Q: A glutamate stands out among the alanines, leucines and methionine of a helical patch on a eukaryotic N6-adenine methyltransferase. What does a nanobody need in order to fit there?

The target sequence is: MDSPNEPVASVMDIPRKNRFLARTREKWELNQYWYAPSTIAMLTKEIEEHATKVAFLSTPSVWFSLDNQEIKQRSFFFDVDIQWEKHSNFVNWNYNQPTQIEVKMHHEFDCVVIDPPFVTSEVWAKYAEATLLLLKDGGKIILSTIPENAQILKQMLNVEPQTFQPSVPHLVYQYKFFTNYNSTNFSSVNPEVESC

The starting nanobody is: EVQLVESGGGLVQPGRSLTLSCAASGFTIEFAYMGWYRQAPGKQRELVAAILISLKLYADSVKGRFTISRDNAKNSIYLQMNSLRPEDTALYYCARGPPFYTEEGAVWGQGTQVTVSS

Co-folded model of the target and the binder:
């Protein structure tokens, strides 16, 4: 099966470098696929404009890429990958026990950012349980997944697809971003993503 | 079409129990954020209990007395109300989502009246 967009060096040239991506390889056994540097930059911009305390569910690349140190210090990233087990903002969290989260963190976050390793409704239900446990009333949700999940995620989390599509270089499927609020940043087209 | 039909309301004495039912049609409730809300005269509508998958949430005023449950085979949710008090008197609504919003984007039933009076 041919790759339709095999890159040459200039086509793969990402507009911004990213320190997390330079130091952190995707682990096949954990089904990790990182966002492109420009997509991480859009996410951090959106977050820093609209949130103060964020839970990053399986999205460590975004937490590490935050520039605002106050938001970064208040925020936590949740992941099963124990390479970060000694990091003070890391929560060792397995989505198969989604509600096993310290009570002090319940309903404490004004934004949750979600990118699960799998796209099935079963996995999304587990992430939705964790999200509702962590999120404050009126809190914001940013997630990415395949467009086929739009209806069920509307039911679970009241999210809708956005115009700005994430670039995920090694993922063969095209994701969309979904939010439960209106975003000016996500209303623009991502020039790195070919329209299909 | 999506519909929610509540039943089980009535007049009861303080300390007694009552079970509310909400039958859903036009969608399956298994993955939906479902809840019971209530509105007393002159008060804003407030969340009483909510359920998503296995997660159950309760207002502080009802914890330990009320239990929300779901029966996927009957496509219904229930609210078991024990140790009822006069301040539980309200119009009770079944609703499907959205989480954190009680008015916009939600699908509401017509409501069932619960009156707790001696």
């Amino acid at each position: 099966m041919d790759s339709p967009n095999e890159p040459v060096a200039s086509v793969m040239d990402i507009p911004r470098k990213n320190r997390f991506l330079a130091r952190t390889r995707e682990k096949w056994e954990l089904n990790q696929y990182w966002y492109a540097p420009s997509t991480i930059a859009m996410l951090t911009k959106e977050i820093e404009e609209h949130a103060t305390k964020v839970a990053f569910l399986s999205t460590p690349s975004v937490w590490f890429s935050l520039d605002n140190q106050e938001i970064k210090q208040r925020s936590f990233f949740f992941d099963v990958d124990i390479q970060w087990e000694k990091h003070s903002n890391f929560v060792n969290w397995n989505y198969n026990q989604p509600t096993q989260i310290e009570v002090k963190m319940h309903h404490e976050f004004d934004c949750v950012v979600i990118d699960p390793p799998f796209v099935t409704s079963e996995v999304w239900a587990k992430y939705a349980e964790a999200t509702l446990l962590l999120l404050k009333d009126g809190g914001k949700i940013i997630l990415s997944t395949i467009p086929e999940n739009a209806q069920i995620l509307k039911q679970m989390l009241n999210v809708e697809p956005q115009t700005f599509q994430p670039s995920v270089p090694h993922l063969v499927y095209q994701y969309k971003f979904f939010t439960n609020y209106n975003s000016t940043n996500f209303s623009s087209v991502n020039p790195e993503v070919e329209s299909c | 079409e999506v519909q929610l039909v509540e039943s089980g309301g009535g007049l009861v004495q303080p300390g007694r129990s009552l079970t509310l039912s909400c039958a859903a049609s036009g969608f399956t409730i298994e993955f939906a954020y479902m809840g019971w809300y209530r509105q007393a005269p002159g008060k804003q509508r407030e969340l009483v209990a909510a359920i998503l998958i296995s997660l159950k949430l309760y207002a502080d005023s009802v914890k330990g007395r009320f239990t929300i449950s779901r029966d996927n085979a009957k496509n219904s949710i229930y609210l078991q109300m024990n140790s009822l008090r006069p301040e539980d008197t309200a119009l009770y609504y079944c609703a499907r989502g959205p989480p954190f919003y009680t008015e916009e984007g939600a699908v509401w039933g017509q409501g069932t009246q619960v009156t707790v009076s001696s």

A: Every structure and every change in binding here comes from computation, not measurement. Numbering runs sequentially along each chain, without an antibody scheme. In the starting model, the binder's Ser54 and Leu55 in CDR2 hydrogen-bond to that glutamate, Glu129. CDR1 lies against target Met156, and CDR3 reaches past target Leu132 to the adjoining loops.

Q: What does Tyr33Arg/Leu55Phe/Tyr101Ala do to the binder?

A: Tyr33 rests on target Leu132 and shares a backbone hydrogen bond with Gln155, Leu55 holds target Glu129, and Tyr101 grazes target Asn158 and Asn180. The combination is expected to hurt greatly. No reliable pose emerges, and the three effects cannot be separated.

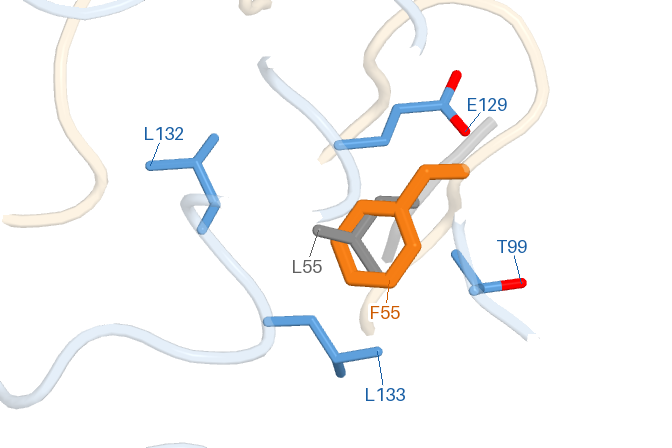
Leu55Phe near target Thr99, Glu129, Leu132 and Leu133, with the old side chain gray, the new one orange and target residues blue. Here and below, any dashes link polar atoms that lie close in one sampled model; the discussion ignores those that don't recur across predictions.

Q: And Phe100Glu?

A: Phe100, in CDR3, lies against target Leu132, Leu135, Lys136 and Asp137. This design comes out behind in the prediction. Its placement is uncertain, though a carboxylate may be unwelcome beside two leucines and an aspartate.

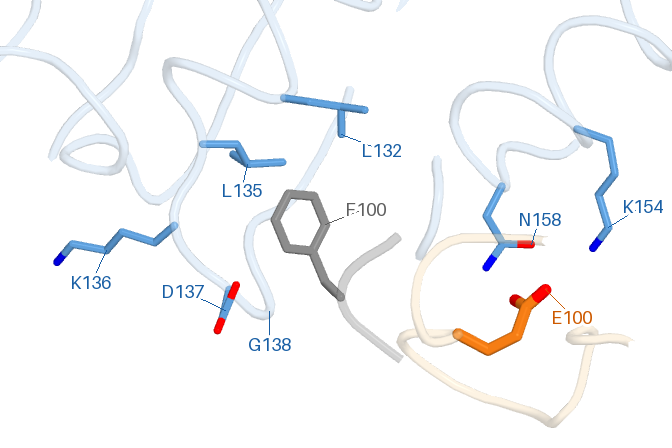
Phe100Glu laid onto the earlier pose, beside target Leu132, Leu135, Lys136 and Asp137.

Q: What about Phe100Gly?

A: Removing the same ring from those contacts is a predicted gain, and this becomes the running best. The pose shifts, leaving Gly100 just brushing target Asn158 and Asn180. Binder Pro98 gains target Leu157 and Tyr101 gains target Tyr181, while Pro99 leaves target Leu132. Glycine's flexibility may let the loop settle in a way that neither phenylalanine nor glutamate allows.

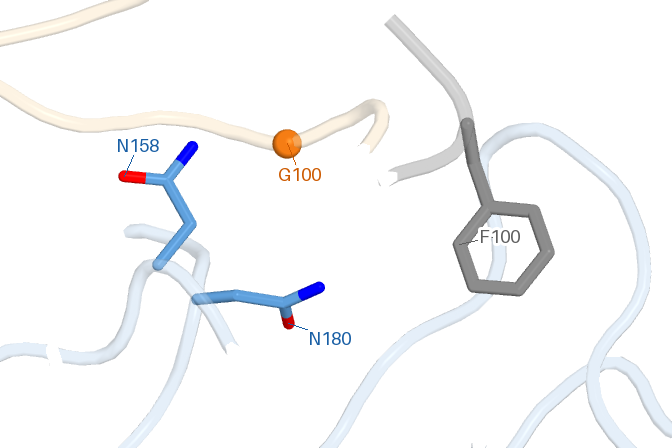
Phe100Gly near target Asn158 and Asn180, with the old binder laid onto the new pose.

Q: With Gly100 kept, how does Phe31Trp/Ile53Arg/Glu103Gln fare?

A: Phe31 in CDR1 touches target Ala125, Ile152 and Met156, Ile53 in CDR2 touches target Ala125 and Glu129, and Glu103 in CDR3 has no lasting contact. The set is predicted to be beneficial, and all three carry forward. Trp31 adds target Ser121 and Glu122, while Arg53 adds target Lys126 and a salt bridge to Glu129. Gln103 remains unengaged. The charge pair plausibly contributes, but this design alone cannot assign credit.

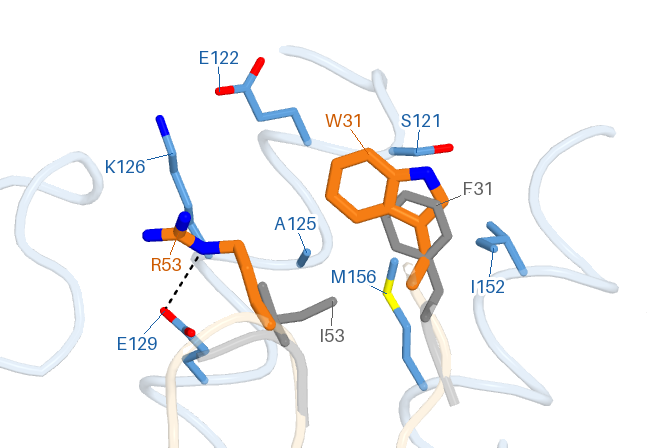
Phe31Trp and Ile53Arg with target Ser121, Glu122, Ala125, Lys126 and Glu129.

Q: What happens with Leu55Arg/Arg96Gln/Ala106Ser?

A: Leu55 sits against target Glu129 and bonds to it through the backbone. In CDR3, Arg96 leans on target Gln155 and Ala106 has no regular partner. The result is a large predicted loss, with no dependable pose to show which substitution is responsible.

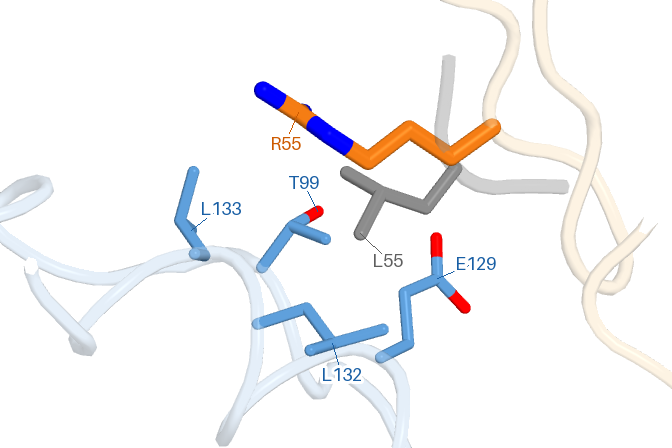
Leu55Arg beside target Thr99, Glu129, Leu132 and Leu133.

Q: And Tyr33Arg by itself?

A: Tyr33 now covers target Leu132 and Met156, alongside its backbone bond to Gln155. Arginine is predicted to be strongly deleterious. It keeps that bond and target Leu132 but loses Met156, and CDR3 gives up contacts with target Met156, Asn158 and Lys140. An aromatic ring probably suits this nonpolar surface better than a charge does.

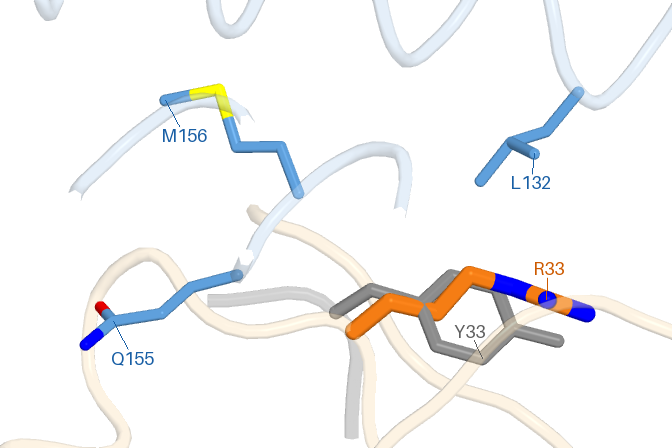
Tyr33Arg with target Leu132, Gln155 and Met156.

Q: What does Leu52Ile do?

A: Leu52, in CDR2, contacts target Ala128, Glu129 and Leu132. The substitution is predicted to be neutral, so leucine stays. Isoleucine trades target Ala128 for Met156, apparently an even exchange of nonpolar contacts.

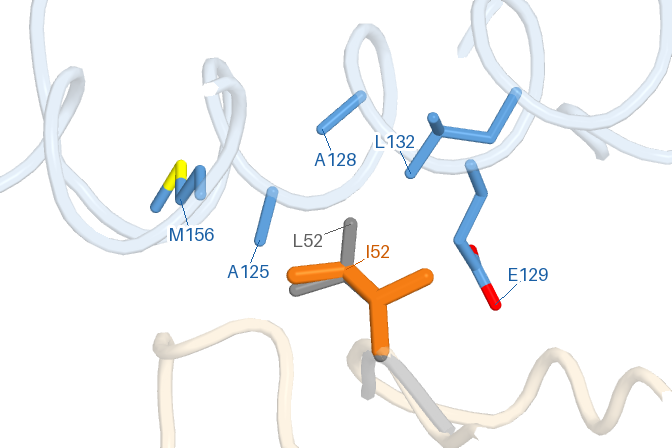
Leu52Ile among target Ala128, Glu129, Leu132 and Met156.

Q: What about Trp31Phe?

A: Trp31 spans target Ser121, Glu122, Ala125, Ile152 and Met156. Restoring phenylalanine is expected to help, and it joins the running best. In a shifted pose, Phe31 keeps only the first three contacts, and binder Tyr33 loses its backbone bond. Meanwhile Leu55 gains target Leu132, and Pro99 gains target Met156 and Leu157. The smaller ring may let the other loops sit better, which suggests that tryptophan is not the source of the earlier gain.

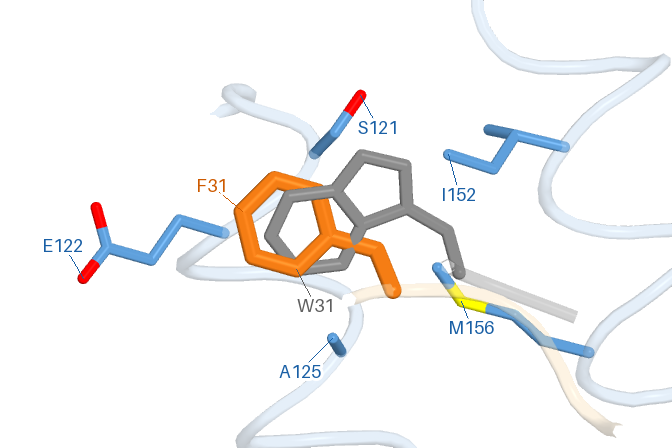
Trp31Phe with target Ser121, Glu122, Ala125, Ile152 and Met156.

Q: How does Leu52Phe/Arg53Ile/Tyr101Ser compare with that?

A: Leu52 now touches only target Ala128, Arg53 lies along target Ala125 and Lys126 while pairing with Glu129, and Tyr101 has no stable contact. This design comes out far behind in the prediction. The pose moves and Phe52 adds target Leu132 and Met156, but the salt bridge is gone, which may be part of the cost.

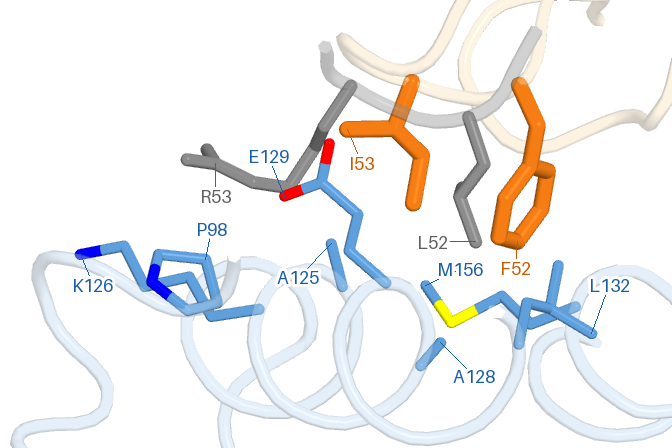
Arg53Ile and Leu52Phe with target Ala125, Ala128, Glu129, Leu132 and Met156.

Q: And Leu52Phe alone?

A: Replacing the leucine that rests on target Ala128 makes essentially no predicted difference, so the running best stands. The ring also reaches target Glu129, Leu132 and Met156. However, Leu55 loses its backbone bond to target Glu129, and binder Glu30 approaches the like-charged target Glu122. These costs may cancel the extra packing.

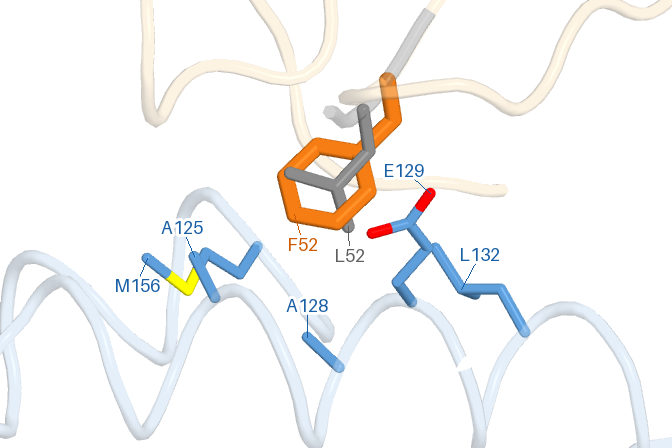
Leu52Phe among target Ala128, Glu129, Leu132 and Met156.

Q: What comes of Phe31Leu/Leu52Tyr/Pro98His?

A: Phe31 meets target Ser121, Glu122 and Ala125, Leu52 meets target Ala128, and binder Pro98 meets target Asn158. Together the substitutions are expected to hurt badly. The model settles on no trustworthy pose, so contacts cannot explain why.

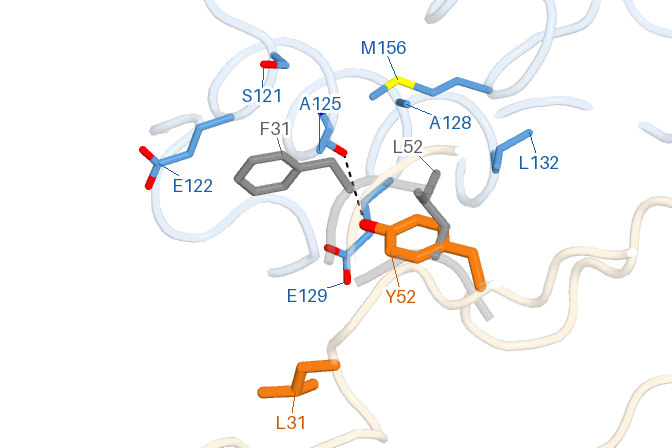
Leu52Tyr and Phe31Leu near target Ser121, Glu122, Ala125 and Ala128.

Q: What does Arg53Ile do on its own?

A: Arg53 contacts target Ala125 and Lys126 and forms the bridge to Glu129. Isoleucine brings a large predicted loss. It still touches target Ala125 and Glu129, but loses Lys126 and the charge pair as the pose shifts. In this background, arginine's reach and charge seem important.

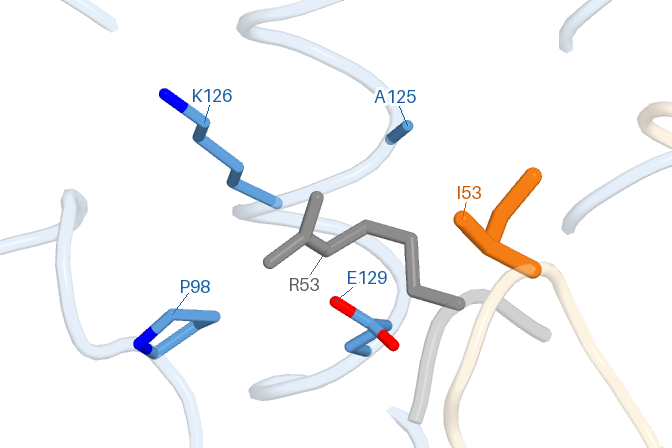
Arg53Ile with target Ala125, Lys126 and Glu129.

Q: How about Leu52Trp/Arg53Tyr/Arg96Tyr?

A: Leu52 lies on target Ala128, Arg53 pairs with target Glu129, and Arg96 touches target Gln155. The trio is predicted to be severely deleterious. No reliable pose results, so crowding by three large rings and loss of the salt bridge are only possibilities.

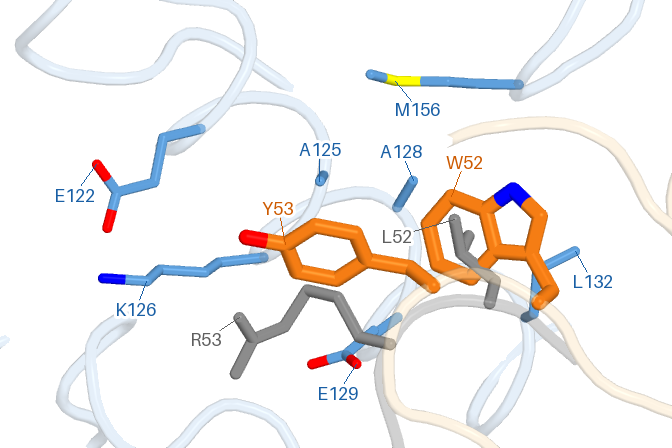
Leu52Trp and Arg53Tyr near target Ala125, Lys126, Ala128, Glu129 and Leu132.

Q: And Arg53Val?

A: This again replaces the arginine lying across target Ala125, Lys126 and Glu129. The design falls far behind in the prediction. Valine retains only target Glu129, without a salt bridge, and the altered pose takes binder Pro99 off target Met156 and Leu157. As with isoleucine, a short nonpolar side chain alone appears unable to stand in for arginine.

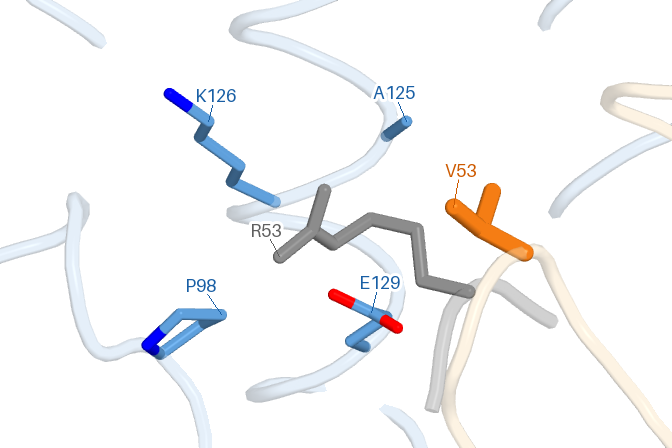
Arg53Val with target Ala125, Lys126 and Glu129.

Q: What happens with Leu52Phe/Arg53Ile/Pro98Tyr?

A: Leu52 touches target Ala128, Arg53 bridges to target Glu129, and binder Pro98 touches only target Asn158. The outcome is a large predicted gain, and all three enter the running best. In a shifted pose, Tyr98 lies across target Met156, Leu157 and Asn158, and Phe52 covers target Ala128, Glu129, Leu132 and Met156. Binder Ile53 and Phe31 also reach that methionine, with Phe31 leaving target Ser121, Glu122 and Ala125.

A nonpolar cluster around the methionine may more than repay the lost salt bridge. Since Leu52Phe alone is predicted to be neutral and Arg53Ile alone very harmful, Tyr98 probably matters. It never appears alone, however, so the credit belongs to the combination.

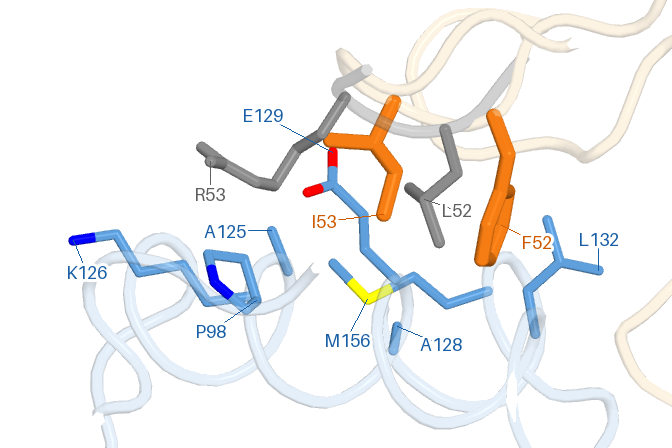
Arg53Ile and Leu52Phe with target Ala125, Ala128, Glu129, Leu132 and Met156.

Q: From there, what does Phe52Gly/Ile53Asn/Arg96Glu do?

A: Phe52 and Ile53 both contact target Glu129 and Met156, among others, and Arg96 hydrogen-bonds to the backbone of target Gln155. The change is expected to hurt greatly. The pose is unresolved, but stripping out nonpolar bulk and replacing a hydrogen-bond donor could both contribute.

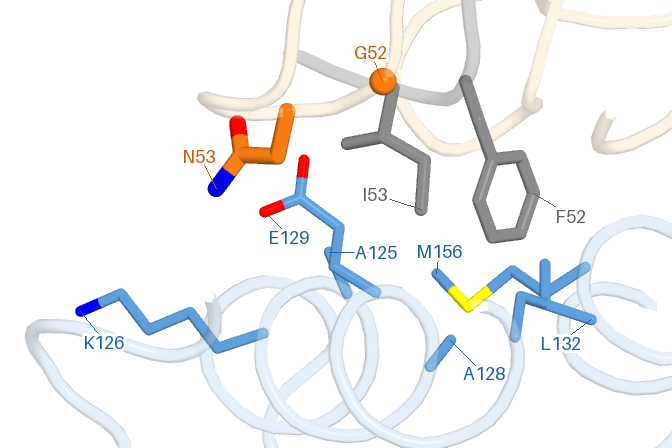
Ile53Asn and Phe52Gly near target Ala125, Ala128, Glu129, Leu132 and Met156.

Q: And Phe52Arg?

A: Phe52 sits among target Ala128, Glu129, Leu132 and Met156. Arginine there is predicted to be highly deleterious. No convincing pose is found. Despite the nearby glutamate, this spot is probably too nonpolar for a charged group.

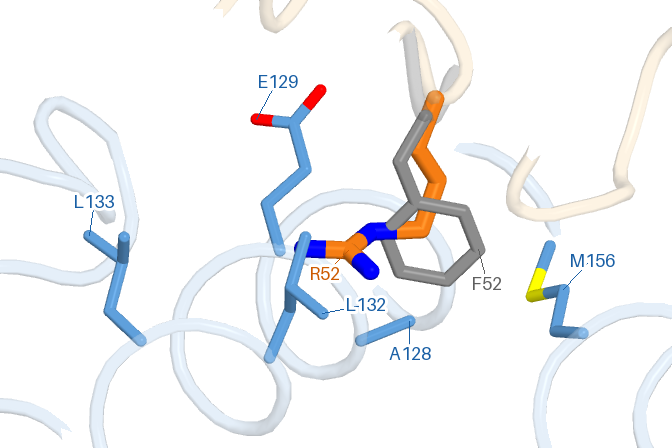
Phe52Arg laid onto the earlier pose, among target Ala128, Glu129, Leu132 and Met156.

Q: Which design is best overall?

A: It is the one carrying Leu52Phe/Pro98Tyr/Phe100Gly/Glu103Gln relative to the start. It comes out far ahead of the start in the prediction, with a confidently modelled interface.

Its sequence is: EVQLVESGGGLVQPGRSLTLSCAASGFTIEFAYMGWYRQAPGKQRELVAAIFISLKLYADSVKGRFTISRDNAKNSIYLQMNSLRPEDTALYYCARGYPGYTQEGAVWGQGTQVTVSS

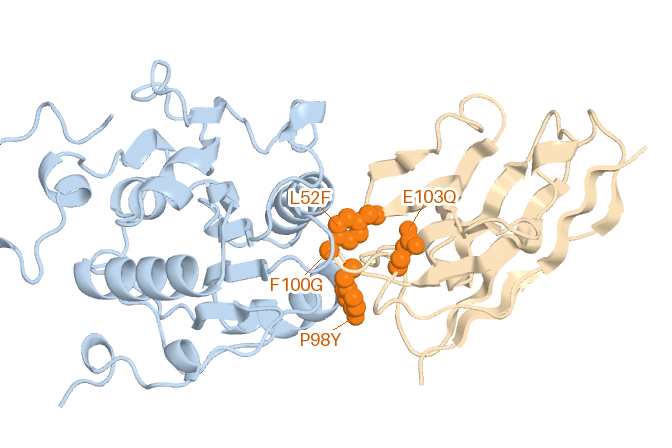
The whole final complex, with the target pale blue, the binder pale orange and side chains that differ from the start as orange spheres.

Q: What does this target want from a binder?

A: The predictions favor nonpolar and aromatic side chains around target Met156 and Leu132. Binder Phe31, Phe52, Ile53 and Tyr98 surround the methionine, while Tyr33, Phe52 and Pro99 cover the leucine. Hydrogen bonds border this core, from Ser54 and Leu55 to target Glu129, from Arg96 to the backbone of target Gln155, and between the backbones of Gly100 and target Gly138.

At binder position 31, phenylalanine is favored over tryptophan, and at 100, glycine over phenylalanine or glutamate. Position 53 depends on its surroundings: arginine paired with target Glu129 is preferred alongside binder Leu52 and Pro98, whereas isoleucine does well alongside Phe52 and Tyr98. The predictions argue against arginine at 33 or 52, and against giving up that salt bridge unless other substitutions make up for it.